# A nanobody against an Ltp-like helix-turn-helix domain

The surface this nanobody covers is a patch of helices and connecting loops, where exposed methionines and a tyrosine lie beside glutamine and aspartate side chains. It belongs to a putative host cell surface-exposed lipoprotein from Gordonia mangrovi, which contains an Ltp-like helix-turn-helix domain. Every structure and binding change described here comes from computation, and none has been measured.

Target sequence: MMGMSKQGLIRQLSSDAGDGFSVKDATVAVNHIEQQGDVDWNAEAVEAGQAYLDMMGMSRSGLIQQLTSDAGDQFTLEQATYAADQLGV

Starting nanobody: EVQLVESGGGLVQAGDSLRLSCTASGRLDSRDLVAWFRQAPGKEREFVSVILWLVGNTDYADSVRGRFSISADSAKNTVYLQMNSLKPEDTAVYYCAVADARTGARASDPSTADHWGQGTQVTVSS

The predicted pose of the binder on its target:
Amino acid sequence: MMGMSKQGLIRQLSSDAGDGFSVKDATVAVNHIEQQGDVDWNAEAVEAGQAYLDMMGMSRSGLIQQLTSDAGDQFTLEQATYAADQLGV
Amino acid sequence: EVQLVESGGGLVQAGDSLRLSCTASGRLDSRDLVAWFRQAPGKEREFVSVILWLVGNTDYADSVRGRFSISADSAKNTVYLQMNSLKPEDTAVYYCAVADARTGARASDPSTADHWGQGTQVTVSS
């Protein structure tokens, strides 16, 4: 299972195909689990990055673009860079 | 549910170019793969090319690298395969397929595809 960014989780929770929360309510819920220390977004980025590398070859810049895409995974640049470093690309 | 329709196949001469289209009838996620496979008579379906939807990371089979180019037009919900310098060996039925990149499956593995198009025939004469 691929990891999910903060913004990706908010989008998942508030999407028509997801749980159907309002964006405001989804944001509150995700902020709460973040403040509780229940999620490690860097670890999520590594998990997502590993899934992409298992699927196809990618350059460092290709992986970072994939992980930070506004329309897609929406990790921060810092999180995507961390993942690229940890995964050796 | 996503449905895929290929078009653009035909009969061409060796050295010609041809552009295939794969249009999806449903919403694609940026983490979806859109891949082209092909199947020549008496052969197994083989990987040709793949693109990650929207972000656009691509890969190619060695046999087509440098000659074929995959691209996407998100406004038209369509993926293209530009085939240049065609050879008789490229003769096949070409299929597009969609799979979720997040499953950890390899793009070249047809068993991981969620949806397939009906195929479009490409015939390259010498």

Residues are numbered sequentially along each chain, without an antibody numbering scheme. Replacements are always in the nanobody, and each round is built on and compared with the current lead, the best design so far.

## CDR2 and the margins of the interface

Q: Round 1 changes Thr58 to Asp. This CDR2 threonine only grazes the target's Met56. What does a negative charge do here?

A: Computed binding stays about level, so the starting design remains the current lead. Asp58 brushes target Met56 and Gly57, while the nanobody's Ser30 loses a backbone hydrogen bond to target Gln66. Position 58 is probably too peripheral for the charge to matter much.

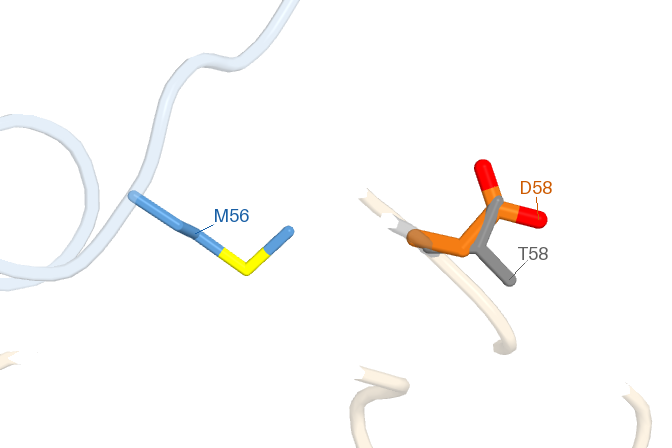
Thr58 to Asp beside target Met56, with the old side chain in gray, the new one in orange and the target in blue. Only one of the repeated predictions is pictured each time, with dashes for its possible hydrogen bonds; some don't hold up in repeat predictions, and the text doesn't count them.

Q: Round 2 tries Thr58 to Trp and Ala107 to Leu. Ala107, in CDR3, rests against the target's Met55 and shares a backbone-to-backbone hydrogen bond with it. How do larger side chains fare?

A: Computed binding goes down, and the pair is dropped. The nanobody cannot be placed reliably, so its new contacts are unknown. Leucine may crowd the close backbone pairing, but the tryptophan could also be responsible.

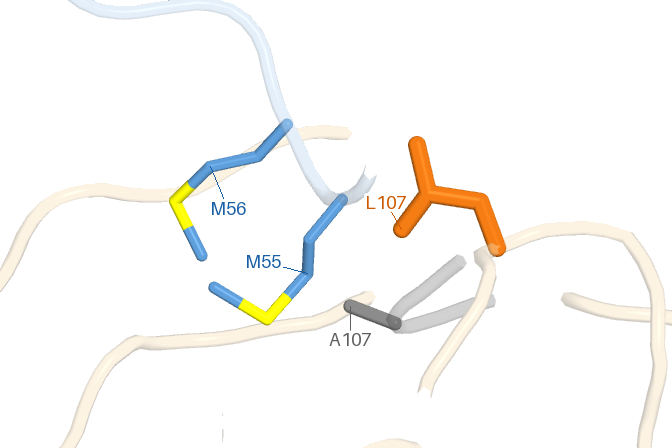
Ala107 to Leu, with target Met55 and Met56.

Q: Round 3 combines Asp32 to Phe with Thr58 to Asp. Asp32, in CDR1, has no lasting contact with the target, and Thr58 skims target Met56. What follows?

A: Computed binding goes up, and both replacements enter the current lead. Phe32 makes no lasting contact either, and Asp58 still skims Met56, but the nanobody's Arg102 now packs against target Ala48. Since Asp58 alone changed little, the gain points to Phe32 or the combination, perhaps acting through loop shape.

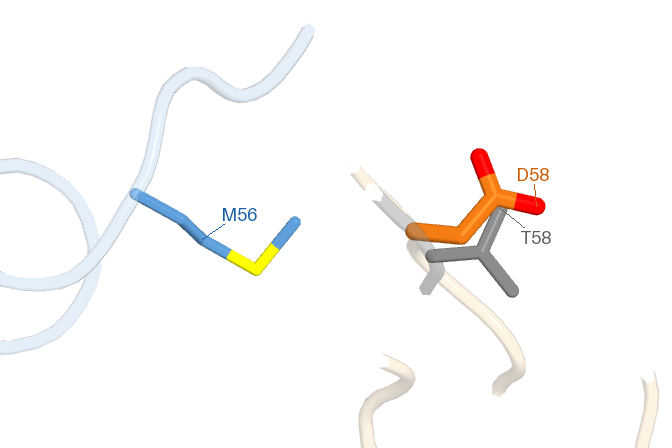
Thr58 to Asp, next to target Met56.

## CDR3 along the target's Tyr52 and Met55

Q: Ala101 leans on the target's Tyr52, and Gly104 just reaches its Asp54. What happens in round 4, with Ala101 to Val and Gly104 to Asp?

A: Computed binding falls, no dependable pose emerges, and neither replacement is kept. A branched valine may fit poorly against the tyrosine, or the new aspartate may be repelled by target Asp54.

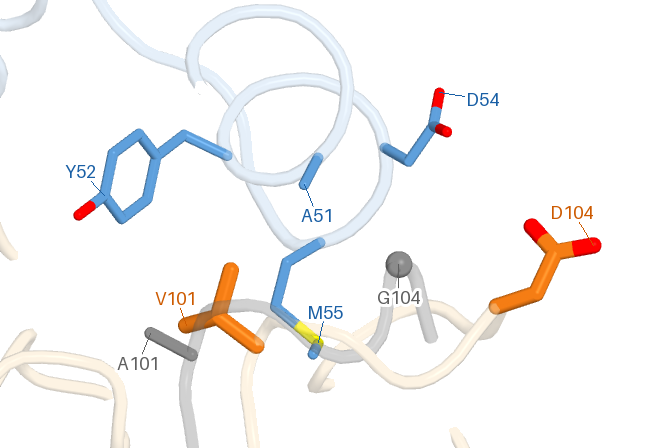
Ala101 to Val and Gly104 to Asp, facing target Ala51, Tyr52, Asp54 and Met55.

Q: Round 5 makes Ser30 to Thr, Val55 to Leu and Arg102 to Trp. Ser30 hydrogen-bonds to the target's Gln66 and Gly72, and Val55 lies against its Gln65 and Gln66. Arg102 bonds to the backbone of target Met2 and Gly3, packs against Ala48 and Tyr52, and forms a salt bridge with Asp73. What is the result?

A: Down goes computed binding, with the pose left uncertain, and the current lead stands. Tryptophan cannot reproduce arginine's salt bridge, which is one plausible cost, though the added bulk at 30 and 55 may also contribute.

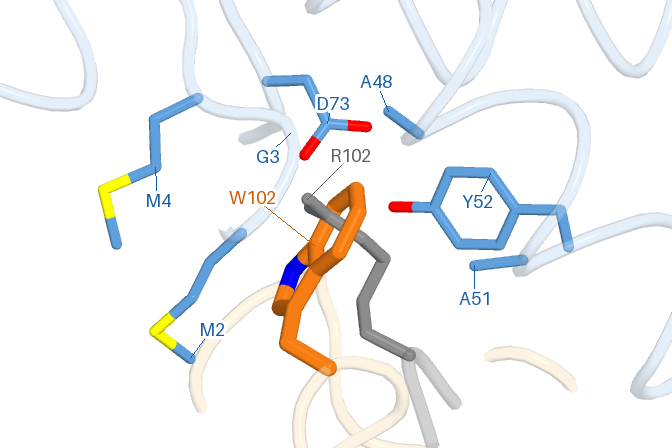
Arg102 to Trp, among target residues including Met2, Gly3, Ala48, Tyr52 and Asp73.

Q: Round 6 brings Ala99 to Phe and Ala105 to Gly. Ala99 has no consistent contact, while Ala105 lightly touches the target's Asp54 and Met55. How does this redistribution of bulk work out?

A: It raises computed binding, and both replacements carry forward. Phe99 packs against target Met55, and Gly105 keeps the light contacts. The nanobody's Leu33 and Leu54 gain packing against target Met56 and Ala71 respectively, while its Leu52, Asn57 and Arg102 lose some contacts. Aromatic rings pair well with methionine's polarizable sulfur, and glycine may leave useful room, but their shares cannot be separated.

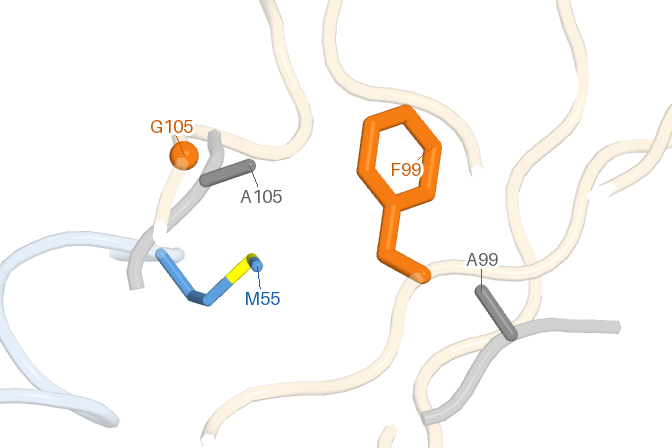
Ala99 to Phe and Ala105 to Gly around target Met55.

Q: Asp100 and Gly105 both graze the target's Met55, and Gly105 also its Asp54. What does round 7 yield with Asp100 to Ser and Gly105 to Ala?

A: Computed binding drops sharply, so the pair is discarded. Ser100 remains marginal. Ala105 and the nanobody's Ala101 now pack against target Met55, but Phe99 no longer does. The restored methyl group may displace the ring, or Asp100 may be needed to shape CDR3.

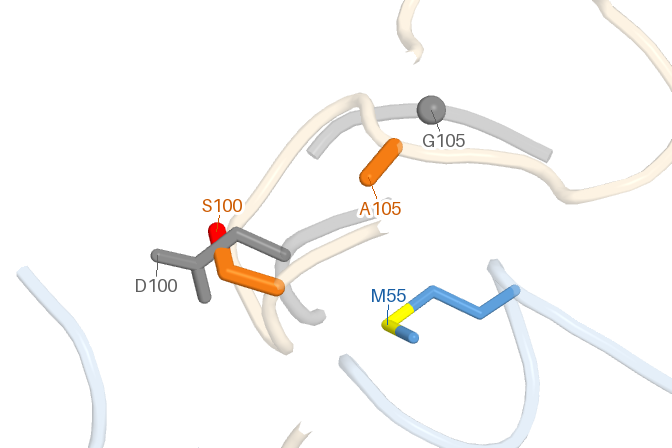
Asp100 to Ser and Gly105 to Ala near target Met55.

## The CDR2 turn and CDR1

Q: Round 8 tests Val55 to Ser, Asn57 to Ser and Arg102 to Lys. Val55 packs against the target's Gln65 and Gln66, and Asn57 sits on its Gly62, bonding to the backbone. Arg102 by now only brushes target Met2. Where does this leave the design?

A: Computed binding hardly moves, and the current lead is retained. Ser55 keeps the packing and hydrogen-bonds to target Gln66 through both backbone and side chain. Ser57 loses the Gly62 bond, and Lys102 packs against Met2. The gains and losses may roughly cancel.

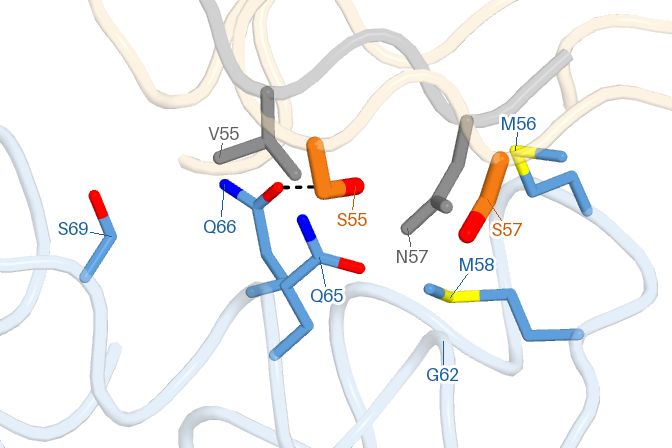
Val55 to Ser and Asn57 to Ser, with target residues including Gly62, Gln65 and Gln66.

Q: Asp58 makes only glancing contact with the target's Met56. What does Asp58 to Gly do in round 9?

A: There is no real change in computed binding, and Asp58 stays. Glycine makes the same glancing contact. With threonine, aspartate and glycine behaving alike, this side chain appears to contribute little.

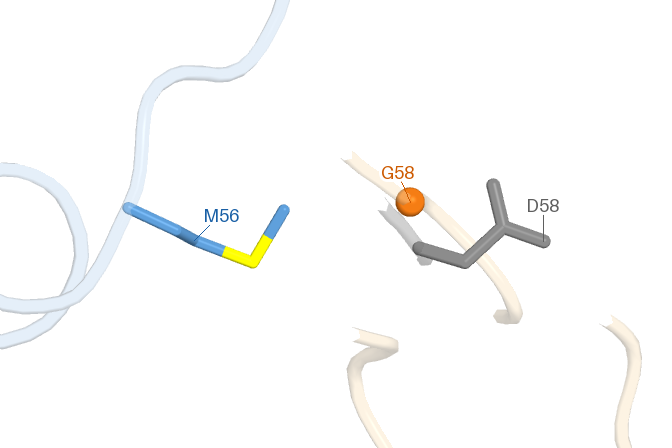
Asp58 to Gly beside target Met56.

Q: Round 10 pairs Arg31 to Lys with Asp100 to Pro. Arg31 lies against the target's Tyr52, and Asp100 is at the fringe of its Met55. What comes of it?

A: Computed binding goes far down, and both are set aside. Lys31 trades the tyrosine packing for a salt bridge with target Asp73, Pro100 stays marginal, and the nanobody's Asn57 and Arg102 gain contacts. These gains do not explain the loss. Lysine lacks arginine's flat guanidinium group for lying on a ring, and proline may distort CDR3.

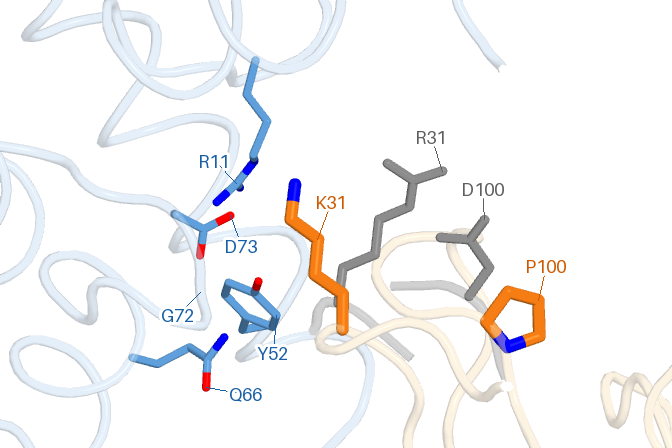
Arg31 to Lys and Asp100 to Pro, with target residues including Tyr52, Gln66 and Asp73.

Q: Leu54, in CDR2, packs against the target's Ala71. Round 11 removes its side chain with Leu54 to Gly. What is the effect?

A: Computed binding rises, and Gly54 joins the current lead. It only skims target Gln66 and Ala71, but the nanobody's Val55 gains a backbone hydrogen bond to Gln66 and its Ser30 packs against target Gly72. Nanobody Leu52 loses its packing against target Met56. This single replacement earns the credit, probably because a smaller, more flexible turn settles better against Gln66.

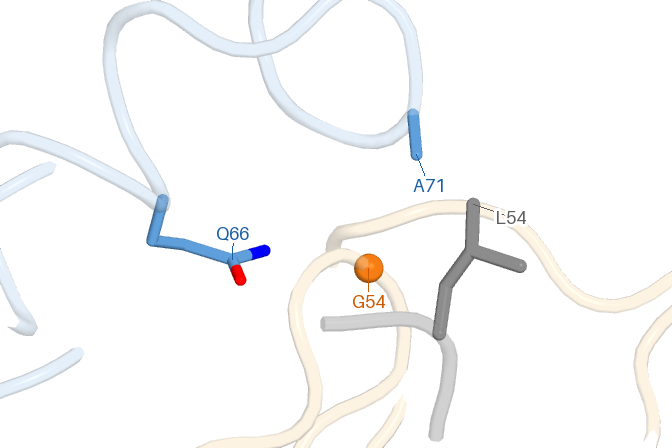
Leu54 to Gly, with target Gln66 and Ala71.

Q: Round 12 introduces Asn57 to Gly, Gly104 to Asn and Arg106 to Phe. Asn57 packs against the target's Met58 and Gly62 and bonds to the Gly62 backbone. Gly104 and Arg106 brush target Met55, and Arg106 also Asp54. How do the three fare?

A: Computed binding falls steeply, the pose becomes unreliable, and none is kept. Losing the Asn57 bond may not be the whole story, since round 8 tolerated that. Removing a positive charge near target Asp54 or enlarging position 104 could also hurt.

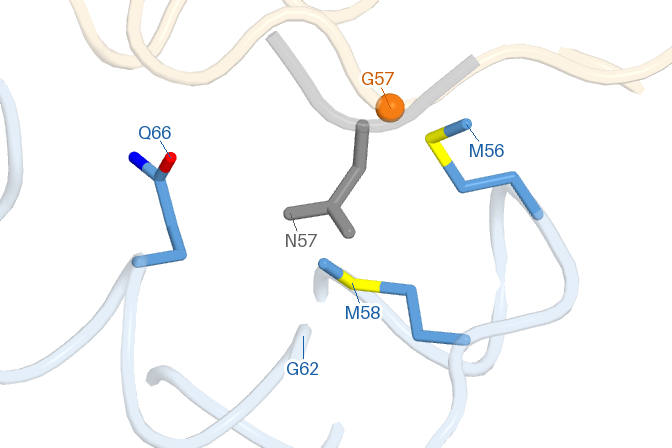
Asn57 to Gly, near target Met56, Met58, Gly62 and Gln66.

Q: Ser30 now makes backbone hydrogen bonds to the target's Tyr52 and Gln66, rests on its Gly72 and bonds to its Asp73. Gly105 grazes target Asp54 and Met55. What happens with Ser30 to Ala and Gly105 to Arg in round 13?

A: A large drop in computed binding rules out the pair, and no trustworthy pose is found. Alanine lacks the hydroxyl that can bond to Asp73, while arginine may be too large for the space beside Met55.

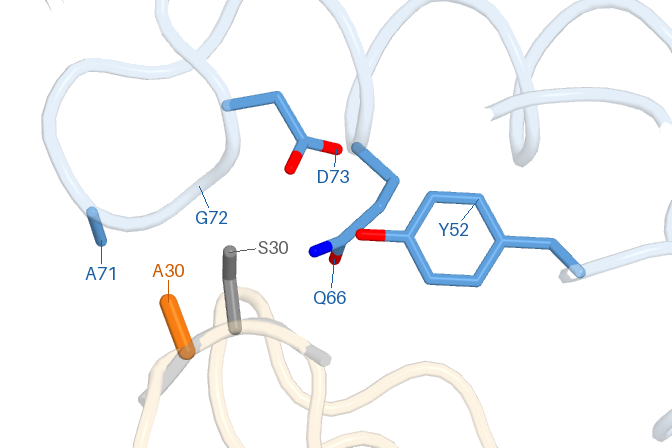
Ser30 to Ala, surrounded by target Tyr52, Gln66, Ala71, Gly72 and Asp73.

## The loops flanking the target's Met55 and Gln66

Q: Round 14 makes Gly54 to Val, Gly105 to His and Ala107 to Leu. Gly54 skims the target's Gln66 and Ala71, Gly105 skims its Asp54 and Met55, and Ala107 pairs with the Met55 backbone. What does filling these positions do?

A: Computed binding goes down a long way, leaving the current lead in place. The nanobody shifts, and Leu107 packs against target Met55 without the backbone bond. Val54 and His105 make only faint contacts. The nanobody's Arg31 loses its bonds to target Gly3 and Asp73, and Val55 its bond to Gln66. New CDR2 packing against target Met56 and Met58 apparently cannot make up for these polar anchors.

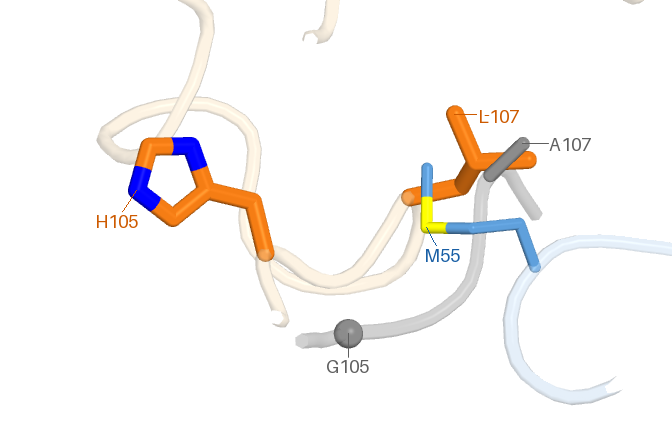
Gly105 to His and Ala107 to Leu at target Met55.

Q: Round 15 tries Val55 to Ile with Asp58 to Gly. Val55 packs against the target's Gln65 and Gln66 and bonds to Gln66 through its backbone, while Asp58 brushes target Met56. What changes?

A: Computed binding declines, and both are dropped. Ile55 keeps the valine's contacts and reaches target Gly62, where the nanobody's Asn57 loses its packing and hydrogen bond. Gly58 stays peripheral and made little difference in round 9, so isoleucine is the likelier cause, perhaps by crowding out Asn57.

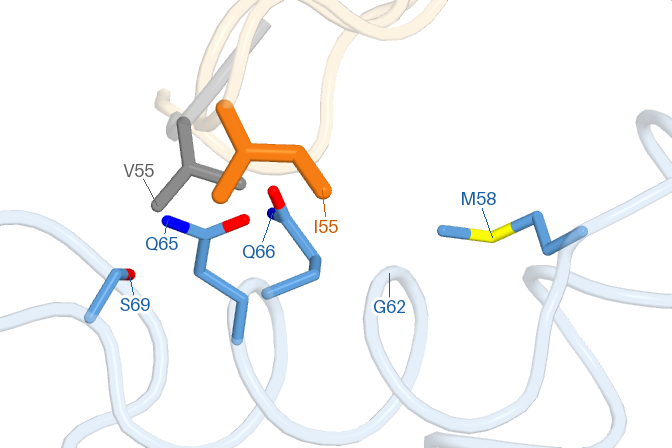
Val55 to Ile, with target Met58, Gly62, Gln65, Gln66 and Ser69.

Q: Gly56 just touches the target's Gln66, and Arg106 its Asp54 and Met55. How does round 16 turn out, with Gly56 to Asn and Arg106 to Phe?

A: Computed binding is much lower, and neither survives. Asn56 has no lasting contact, while Phe106 presses against target Asp54. A nonpolar ring is a poor partner for a carboxylate, and the CDR2 turn may depend on glycine's backbone freedom.

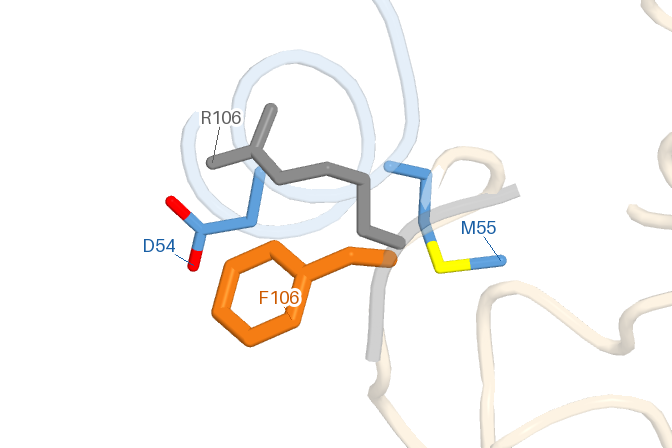
Arg106 to Phe beside target Asp54 and Met55.

Q: Round 17 combines Ser30 to Leu and Leu33 to Trp. Ser30 engages the target's Tyr52, Gln66, Gly72 and Asp73, and Leu33 lies across its Met55 and Met56. How does the interface respond?

A: Computed binding plunges, with no settled pose, and the pair is rejected. Leucine would put a greasy group in a tight polar site, and tryptophan may overfill the space against the methionines.

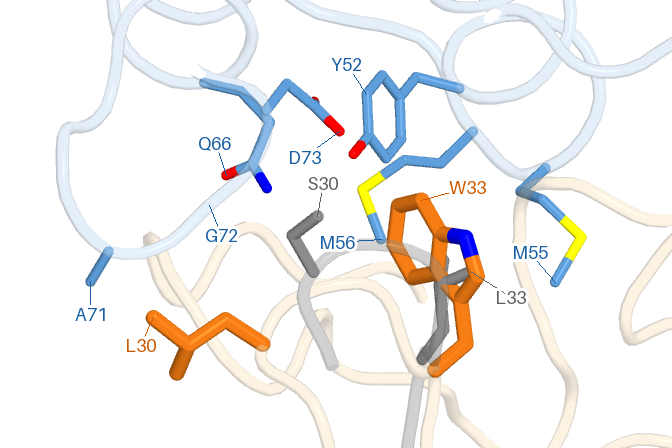
Ser30 to Leu and Leu33 to Trp, with target residues including Tyr52, Met55, Met56, Gln66 and Asp73.

Q: Round 18 makes Gly56 to Arg and Ala107 to Pro. Gly56 grazes the target's Gln66, and Ala107 holds the backbone bond to its Met55. What results?

A: Computed binding goes down heavily, so the current lead is unchanged. Neither new residue keeps a steady contact. Proline has no backbone NH to donate and restricts the chain, which could explain the lost pairing. The nanobody's Arg31 also ends up near the like-charged target Arg11, and its Asn57 loses the bond to target Gly62.

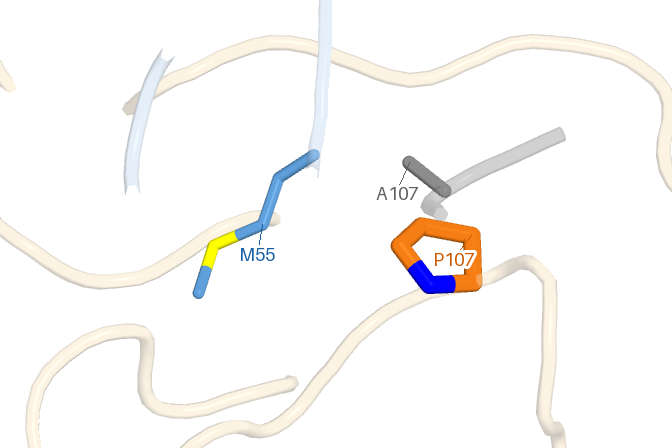
Ala107 to Pro next to target Met55.

Q: Round 19 tests Phe32 to His, Thr103 to His and Gly104 to Ser. Phe32 and Thr103 have no lasting target contacts, and Gly104 brushes the target's Met55. What do these do?

A: Computed binding goes up, and all three are kept. His103 grazes target Met55, while His32 and Ser104 have no steady partners. The nanobody's Ala101 moves its packing from target Tyr52 to Ala51. The contacts do not explain the gain, which may come from loop shape.

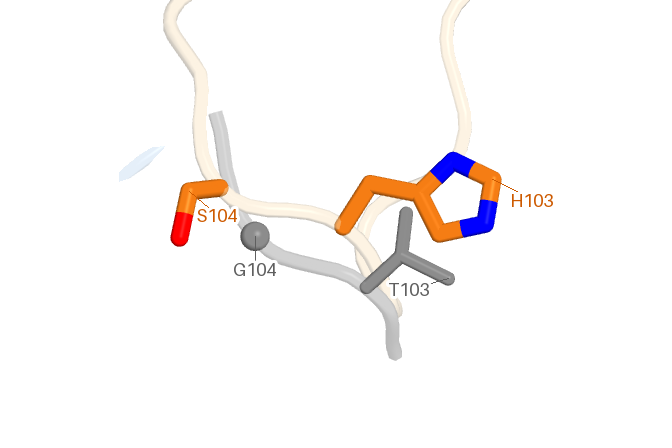
Thr103 to His and Gly104 to Ser, with no target residue close enough to be drawn.

## The whole interface

The round 19 design is the best overall, with computed binding far above the start and a confidently predicted interface. It carries Asp32 to His, Leu54 to Gly, Thr58 to Asp, Ala99 to Phe, Thr103 to His, Gly104 to Ser and Ala105 to Gly.

Final nanobody: EVQLVESGGGLVQAGDSLRLSCTASGRLDSRHLVAWFRQAPGKEREFVSVILWGVGNDDYADSVRGRFSISADSAKNTVYLQMNSLKPEDTAVYYCAVFDARHSGRASDPSTADHWGQGTQVTVSS

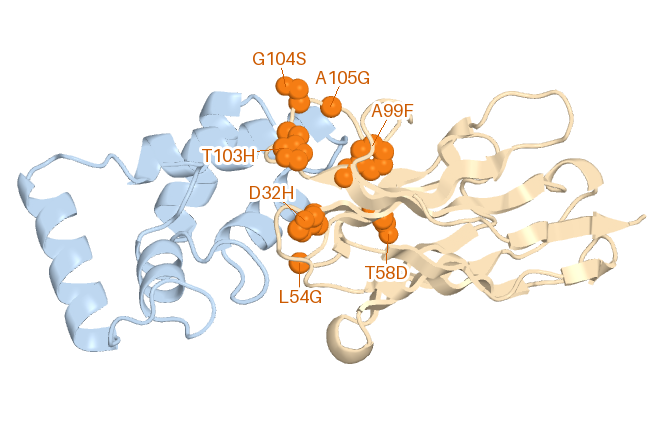
The final complex, with the target in pale blue, the nanobody in pale orange and the side chains that differ from the start as orange spheres.

The predictions favor hydrophobic cover for the target's Met55 and Met56, supplied by the nanobody's Leu33, Val50 and Phe99. Beside it they favor small residues: Gly105, Ala107 with its backbone bond to Met55, and Ala101 against target Ala51.

The polar contacts favor a small hydrogen-bonding residue at nanobody position 30 and arginine at 31, which packs against target Ala48 and Tyr52, bonds to the Met2 and Gly3 backbone, and forms a salt bridge with Asp73. Target Gln66 takes backbone hydrogen bonds from the nanobody's Ser30, Trp53 and Val55, with Leu52 packed alongside. Here the predictions prefer glycine at 54 and nothing larger than valine at 55, leaving nanobody Asn57 room to reach target Gly62. Position 58 accepts threonine, aspartate or glycine.

The predictions disfavor designs that add bulk at nanobody positions 30, 33, 105 or 107, put phenylalanine at 106 beside target Asp54, or replace Gly56 or Asp100. These warnings rest on combined replacements, so individual blame is uncertain. Overall, the modelled interface favors covering the methionines while keeping the loops close enough to preserve their backbone hydrogen bonds.